Substitutions in a minibinder against a Pseudomonas lipoprotein

Target, a Pseudomonas lipoprotein (possibly one domain of it): MKLRTSLAALMVAASLFGCTTSSTHGVNVNLVATRQNAGQIGTVTLTDWDKKTGLSFFISGAPMGVTLPLRLYSFINNGSCEQPGSVAYAMNDTVNTERQPVRGWSFTRTAPVPLQTLVDGKYSVVVRTASTDGNVDIFCGDIKATEPVK

Starting binder: GESPREKLYKLKREYKKNFSSAIKFLETLSEKELRQVLKYAKKQAFIASDDDLKEQFMYYQLANIIIMFLFRLEKKKNQ

Structure prediction before any mutation:
């Protein structure tokens, strides 16, 4: 019983999180369609899972002629969309996606890196089709701490 | 109490301020309320028209925030 109220010590740790409230619980990253996927829109929400980052993707579409069910690979690259570096984290333990009723696709991934590390560095998120669909990059978005648009 | 629609509107309002304000609002909701708001957000994204991709996009962003908040909440309960 006292150990549960000693979870007030975790409230002290939560106060440490509050003292670093400039740290981000989550960010939205707009995904910019590549030339191969022109006209499509996408977003990914990155959420703090302590030592990991959860990623939830929504995209409006993929290139015409892709194989169904749609399989999508995703990566966090070093660098920006305009000046990409090497792959920092591949998130392809699963590649399945869920077709949405009206339009688009959704899928979730995880990366073995704290969100704050991604936000404090220079990283981008890339979405790519499977080899059966040509290994084509279809979206990229720069990870940065952003306030929602008014 | 407030309906899921009213709670989603409040979430949208707080999200427009910043992500932290959205999370702070979600912390005031029970798990049952969070799931009700999530269901409503997905439904709204479903009926958004093809000509209003910005509206559909917004509802999916709000749904994503709730999904990840619920996941984080479940993780804490299991530790």
């Amino acid at each position: 019983m006292k150990l549960r109220t000693s979870l007030a010590a975790l409230m002290v740790a939560a106060s440490l999180f509050g003292c670093t409230t400039s740290s981000t619980h989550g960010v939205n990253v707009n995904l910019v369609a590549t030339r191969q996927n022109a006209g499509q829109i996408g977003t990914v929400t990155l959420t703090d899972w302590d030592k990991k980052t959860g990623l939830s993707f929504f995209i409006s579409g993929a290139p015409m002629g892709v194989t169904l069910p749609l399989r999508l690979y995703s990566f966090i690259n070093n660098g920006s969309c305009e000046q990409p570096g090497s792959v920092a984290y591949a998130m392809n333990d699963t590649v399945n996606t869920e077709r949405q009723p009206v339009r688009g696709w959704s899928f979730t991934r995880t990366a073995p890196v704290p969100l704050q590390t991604l936000v404090d560095g220079k990283y981008s998120v890339v979405v790519r089709t499977a080899s059966t669909d040509g290994n084509v990059d279809i979206f990229c978005g720069d990870i940065k701490a952003t306030e929602p648009v008014k | 109490g407030e309906s899921p629609r009213e709670k989603l509107y409040k979430l949208k309002r707080e999200y427009k301020k910043n992500f932290s304000s959205a999370i702070k609002f979600l912390e005031t909701l029970s798990e049952k309320e969070l799931r009700q708001v999530l269901k409503y957000a997905k439904k709204q994204a479903f009926i958004a028209s093809d000509d209003d991709l910005k509206e559909q996009f917004m509802y999916y962003q709000l749904a994503n925030i709730i999904i990840m908040f619920l996941f984080r909440l479940e993780k804490k309960k299991n530790q």

Nothing here is measured in the lab; all structures and outcomes are computed predictions.

Design 1. Computed F19->L/F71->L vs. the starting binder; flat for predicted binding. In binder helix 2, F19 lies against target H25, G26 and T45, while leucine retains only G26. In helix 4, L71 keeps the contact with target W49 and adds T108. Smaller hydrophobic side chains seem tolerable as a pair, but the start remains the running best.

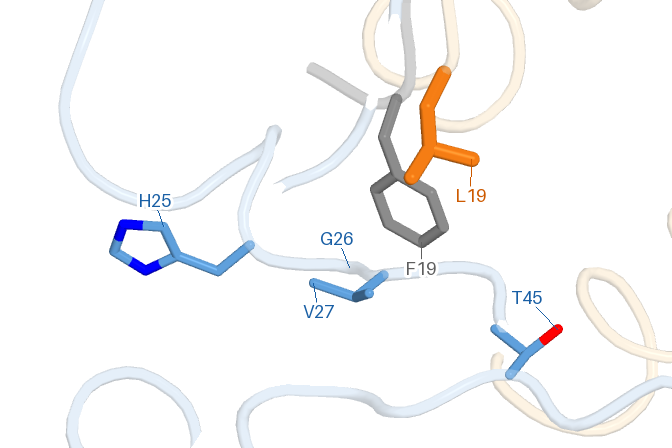
F19->L beside target H25, G26, V27 and T45, with the old side chain gray, the new one orange and target residues blue. Dashes in these pictures mark polar contacts in a single prediction; a bond that most other predictions lack is treated as absent in the text.

Design 2. After Q56->E/Q61->K, predicted affinity for the target is higher. Both sit in helix 4. Q56 only grazes target loop residues V102 and R103, whereas the negatively charged E56 forms a salt bridge with R103. K61 keeps its contact with target T43 and adds a hydrogen bond to N30. Either could explain the gain, and both enter the running best.

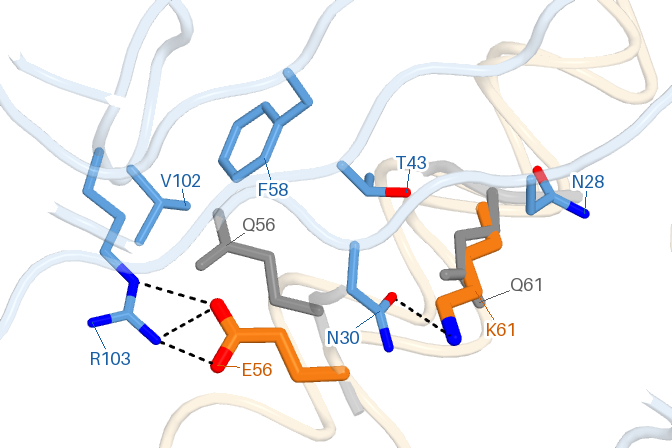
Q56->E/Q61->K near target N30, T43, V102 and R103.

Design 3. Where N64->Q/M68->Q is made, modelled affinity drops sharply, and the binder cannot be placed reliably. In the running best, N64 of helix 4 hydrogen-bonds to the side chain and backbone of target S56, while M68 covers target T47, W49 and G54 through S56. Lengthening one side chain and making the other polar may disrupt this patch. Neither is kept.

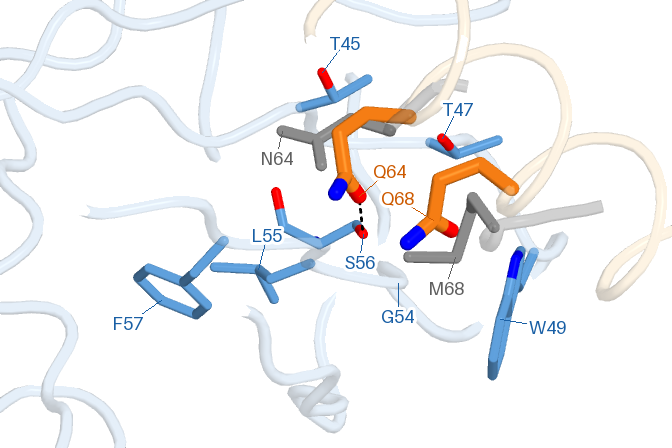
N64->Q/M68->Q near target T47, W49, G54, L55 and S56.

Design 4. Computed E56->D/R72->S vs. the running best; strongly negative for predicted binding, with no trustworthy bound arrangement. Aspartate keeps the charge but may be too short to bridge to target R103. Serine removes the long arginine chain that rests on target W49 from helix 4. Their effects cannot be separated, and both are dropped.

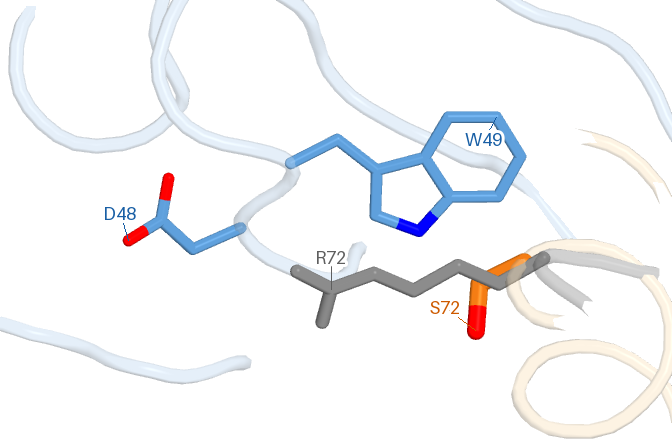
R72->S near target D48 and W49, with the variant overlaid on the earlier pose.

Design 5. After N64->Q/F71->Y, predicted affinity is lower. Q64 still hydrogen-bonds to target S56 but loses the backbone bond. Y71 holds target W49 while giving up T108 and T110, and binder M68 loses target T47. The pair is discarded. This milder loss suggests that N64->Q alone does not explain design 3.

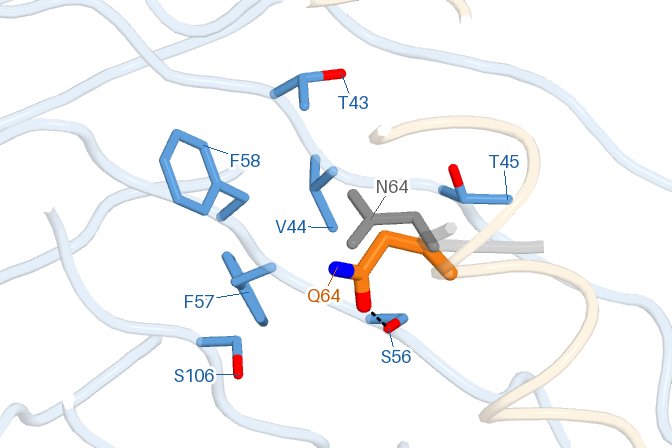
N64->Q among target T45, S56, F57 and F58.

Design 6. Where N64->W is made, modelled affinity falls steeply, and no dependable complex emerges. The bulky indole probably cannot fit where asparagine sits against the target strand, or reproduce its hydrogen bonds to target S56. N64 stays.

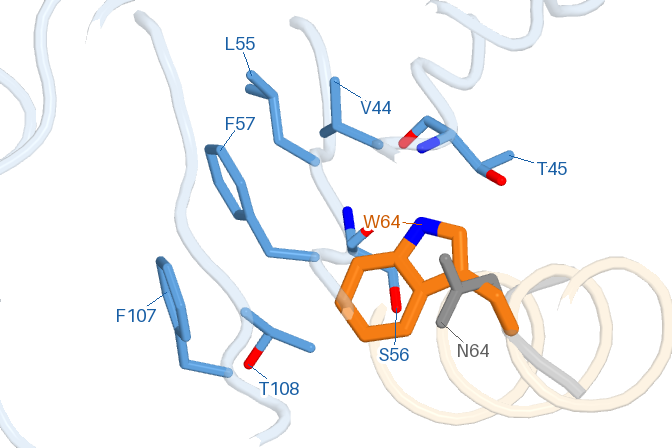
N64->W near target T45, L55, S56 and T108, with the variant overlaid on the earlier pose.

Design 7. Computed K61->Q vs. the running best; about flat for predicted binding. The restored glutamine loses the hydrogen bond to target N30 but touches N28 and T43. That bond appears dispensable, which points to E56 as the main source of the gain in design 2. K61 is retained.

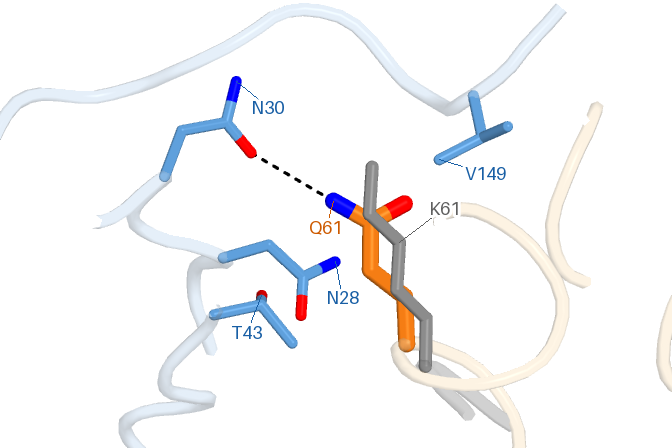
K61->Q beside target N28, N30 and T43.

Design 8. After M68->L, predicted affinity is higher. Leucine keeps target T47 and G54 through S56, trading W49 for T45, and binder F19 now also reaches target T47. A branched, less flexible hydrophobic side chain may settle better onto these strands. L68 joins the running best.

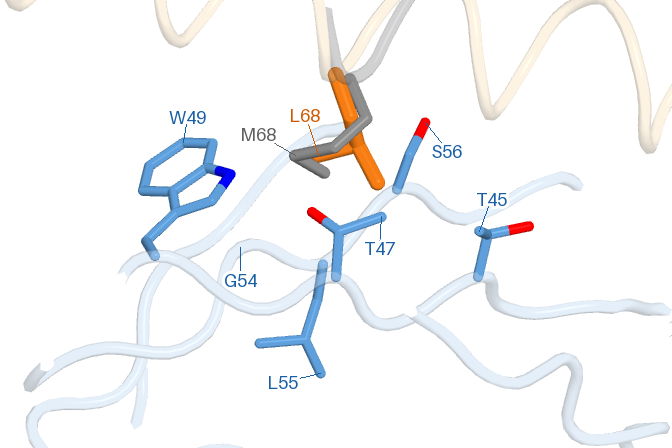
M68->L against target T45, T47, W49, G54, L55 and S56.

Design 9. Where F57->L is made, modelled affinity climbs. The helix 4 phenylalanine spans target I41, G42 and T43, while leucine touches I41 and T43. The contacts do not explain the gain, though a smaller hydrophobic group may fit more easily. L57 is carried forward.

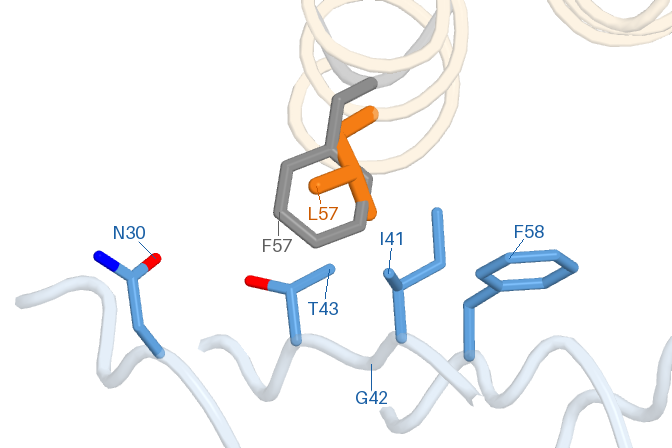
F57->L beside target I41, G42 and T43.

Design 10. Computed I67->K vs. the running best; negative for predicted binding. In helix 4, I67 only skims target S56 and T108. Lysine gains a hydrogen bond to target S106, but binder R72 loses a salt bridge to target D50. That loss, or the cost of partly burying a charge, may outweigh the new bond. I67 stays.

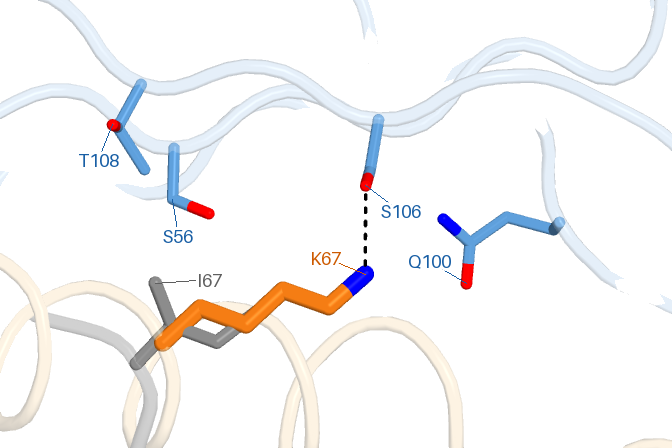
I67->K near target S56, Q100, S106 and T108.

Design 11. After N64->G/I65->L, predicted affinity is lower. Glycine gives up the hydrogen bonds to target S56 and generally destabilizes helices. Next to it, L65 makes firmer contact with target T45 than isoleucine does. The lost bonds are a plausible cause, although the pair leaves this unproven. Neither is kept.

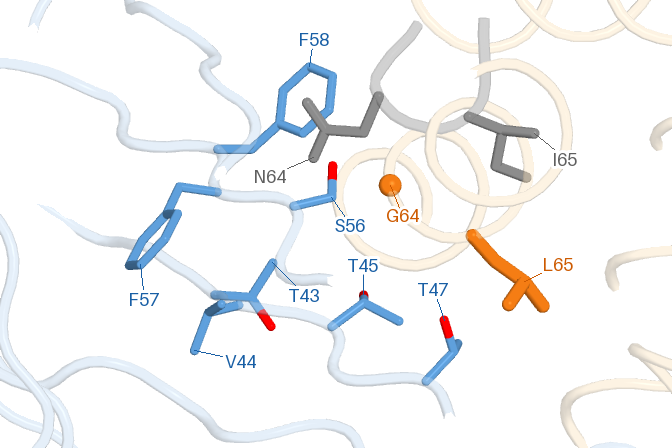
N64->G/I65->L near target T45, S56 and F58.

Design 12. Where F19->A is made, modelled affinity slips. Phenylalanine covers target H25, G26, T45 and T47, while alanine reaches only G26 and V27. New hydrogen bonds from binder Y15 and S20 do not compensate. Given the tolerance of leucine in design 1, this position seems to need hydrophobic bulk, though not necessarily a ring. F19 stays.

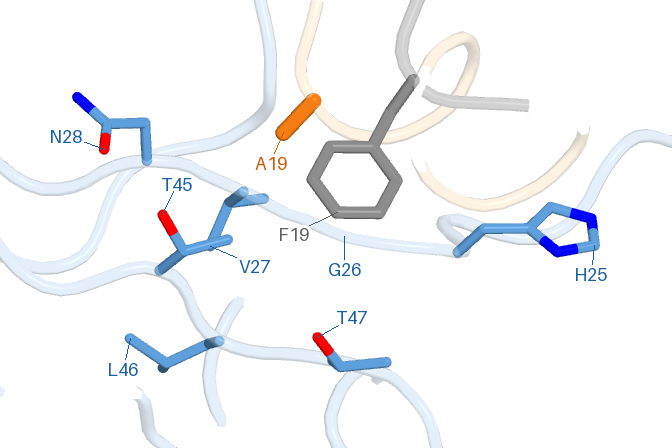
F19->A beside target H25, G26, V27, T45 and T47.

Design 13. Computed K42->I/F46->Y vs. the running best; positive for predicted binding. Both lie in helix 3. K42 makes only glancing contact with target E98 and Q100, whereas isoleucine nestles against F58 and Q100. Y46 keeps the ring on target V102, and binder S49 gains contact with target R103. Added nonpolar packing may help, but neither substitution is tested alone. Both enter the running best.

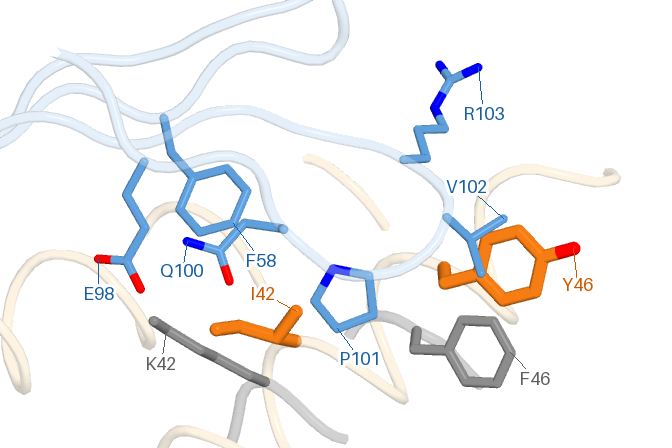
K42->I/F46->Y near target F58, E98, Q100, V102 and R103.

Design 14. After L57->K/Y60->M, predicted affinity is much lower. L57 lies across target I41 through T43, but lysine makes no lasting contact. In the same helix, M60 keeps tyrosine's contacts with target I41, F58 and I59 but loses S60. Thinner hydrophobic cover around target I41 is a likely explanation. Both are dropped.

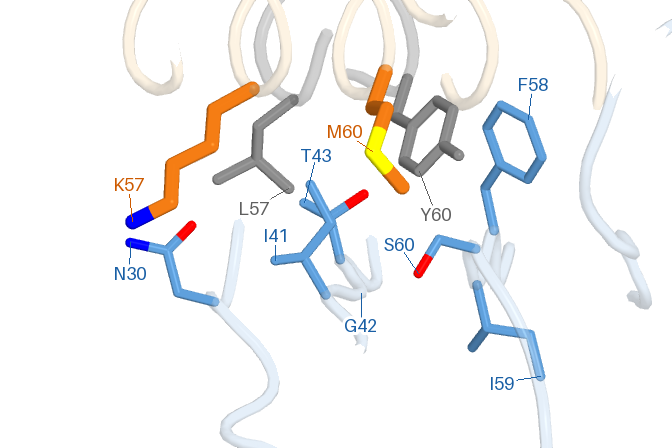
L57->K/Y60->M near target I41, G42, T43, F58, I59 and S60.

Design 15. Where F71->M is made, modelled affinity is roughly preserved. Methionine keeps the contact with target W49 and adds T108. As with leucine in design 1, a nonaromatic hydrophobic side chain appears sufficient here. The running best keeps F71.

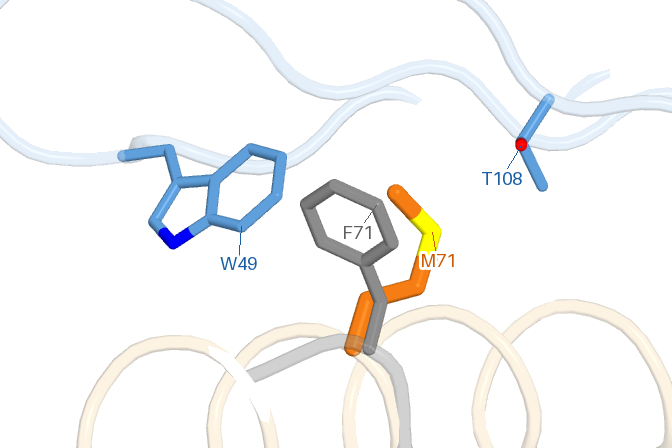
F71->M beside target W49 and T108.

Design 16. Computed E27->S/E56->W vs. the running best; strongly negative for predicted binding. Position 27, in helix 2, stays clear of the target with either side chain. W56 touches target I41 and S60 but cannot form the salt bridge to R103. The binder shifts, and its I42 loses target F58 and Q100. Position 56 is the likelier cause, though an indirect effect of S27 remains possible. Neither is kept.

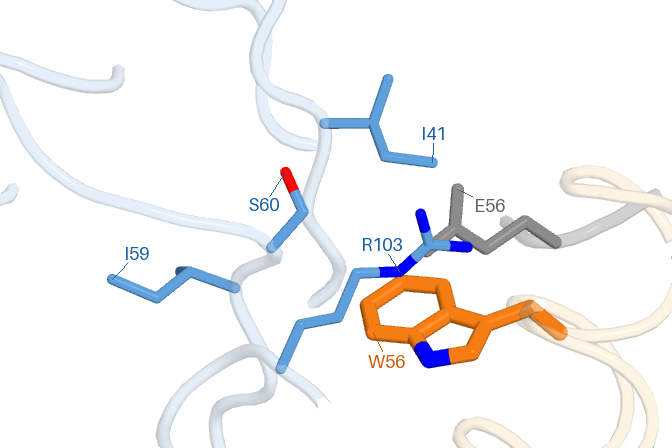
E56->W near target I41, I59, S60 and R103.

The overall best is design 13, which carries K42->I/F46->Y/Q56->E/F57->L/Q61->K/M68->L. It has a confidently modelled interface and is predicted to bind far better than the start.

Final binder: GESPREKLYKLKREYKKNFSSAIKFLETLSEKELRQVLKYAIKQAYIASDDDLKEELMYYKLANIIILFLFRLEKKKNQ

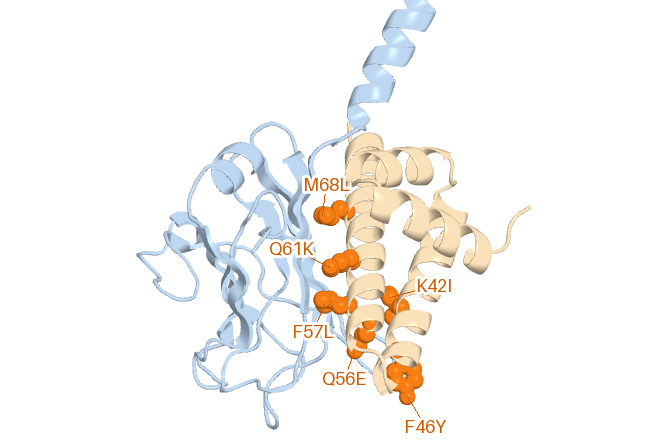
The final complex, with the target pale blue, the binder pale orange and side chains that differ from the start as orange spheres.

The predictions favor a binder that lays helix 4 across the target's strands, with hydrophobic cover and well-placed polar contacts. The preferred polar residues are asparagine at binder 64, hydrogen-bonded to target S56 and T45, and glutamate at 56, paired with target R103. Leucine suits 57, against target I41 through T43, and 68, against target T45, T47 and G54 through S56. Binder Y60 and I42 cover target F58, with Y46 on target V102 and R72 on target W49, though none is tested alone. Position 19 favors a sizable hydrophobic side chain near target G26. There is more latitude at 71, which accepts phenylalanine, methionine or apparently leucine, and at 61, which accepts lysine or glutamine.

The predictions argue against tryptophan at binder 64, lysine at 67 and alanine at 19. With less certainty, because they come from paired substitutions, they also disfavor glutamine or glycine at 64, aspartate or tryptophan at 56, lysine at 57 and glutamine at 68.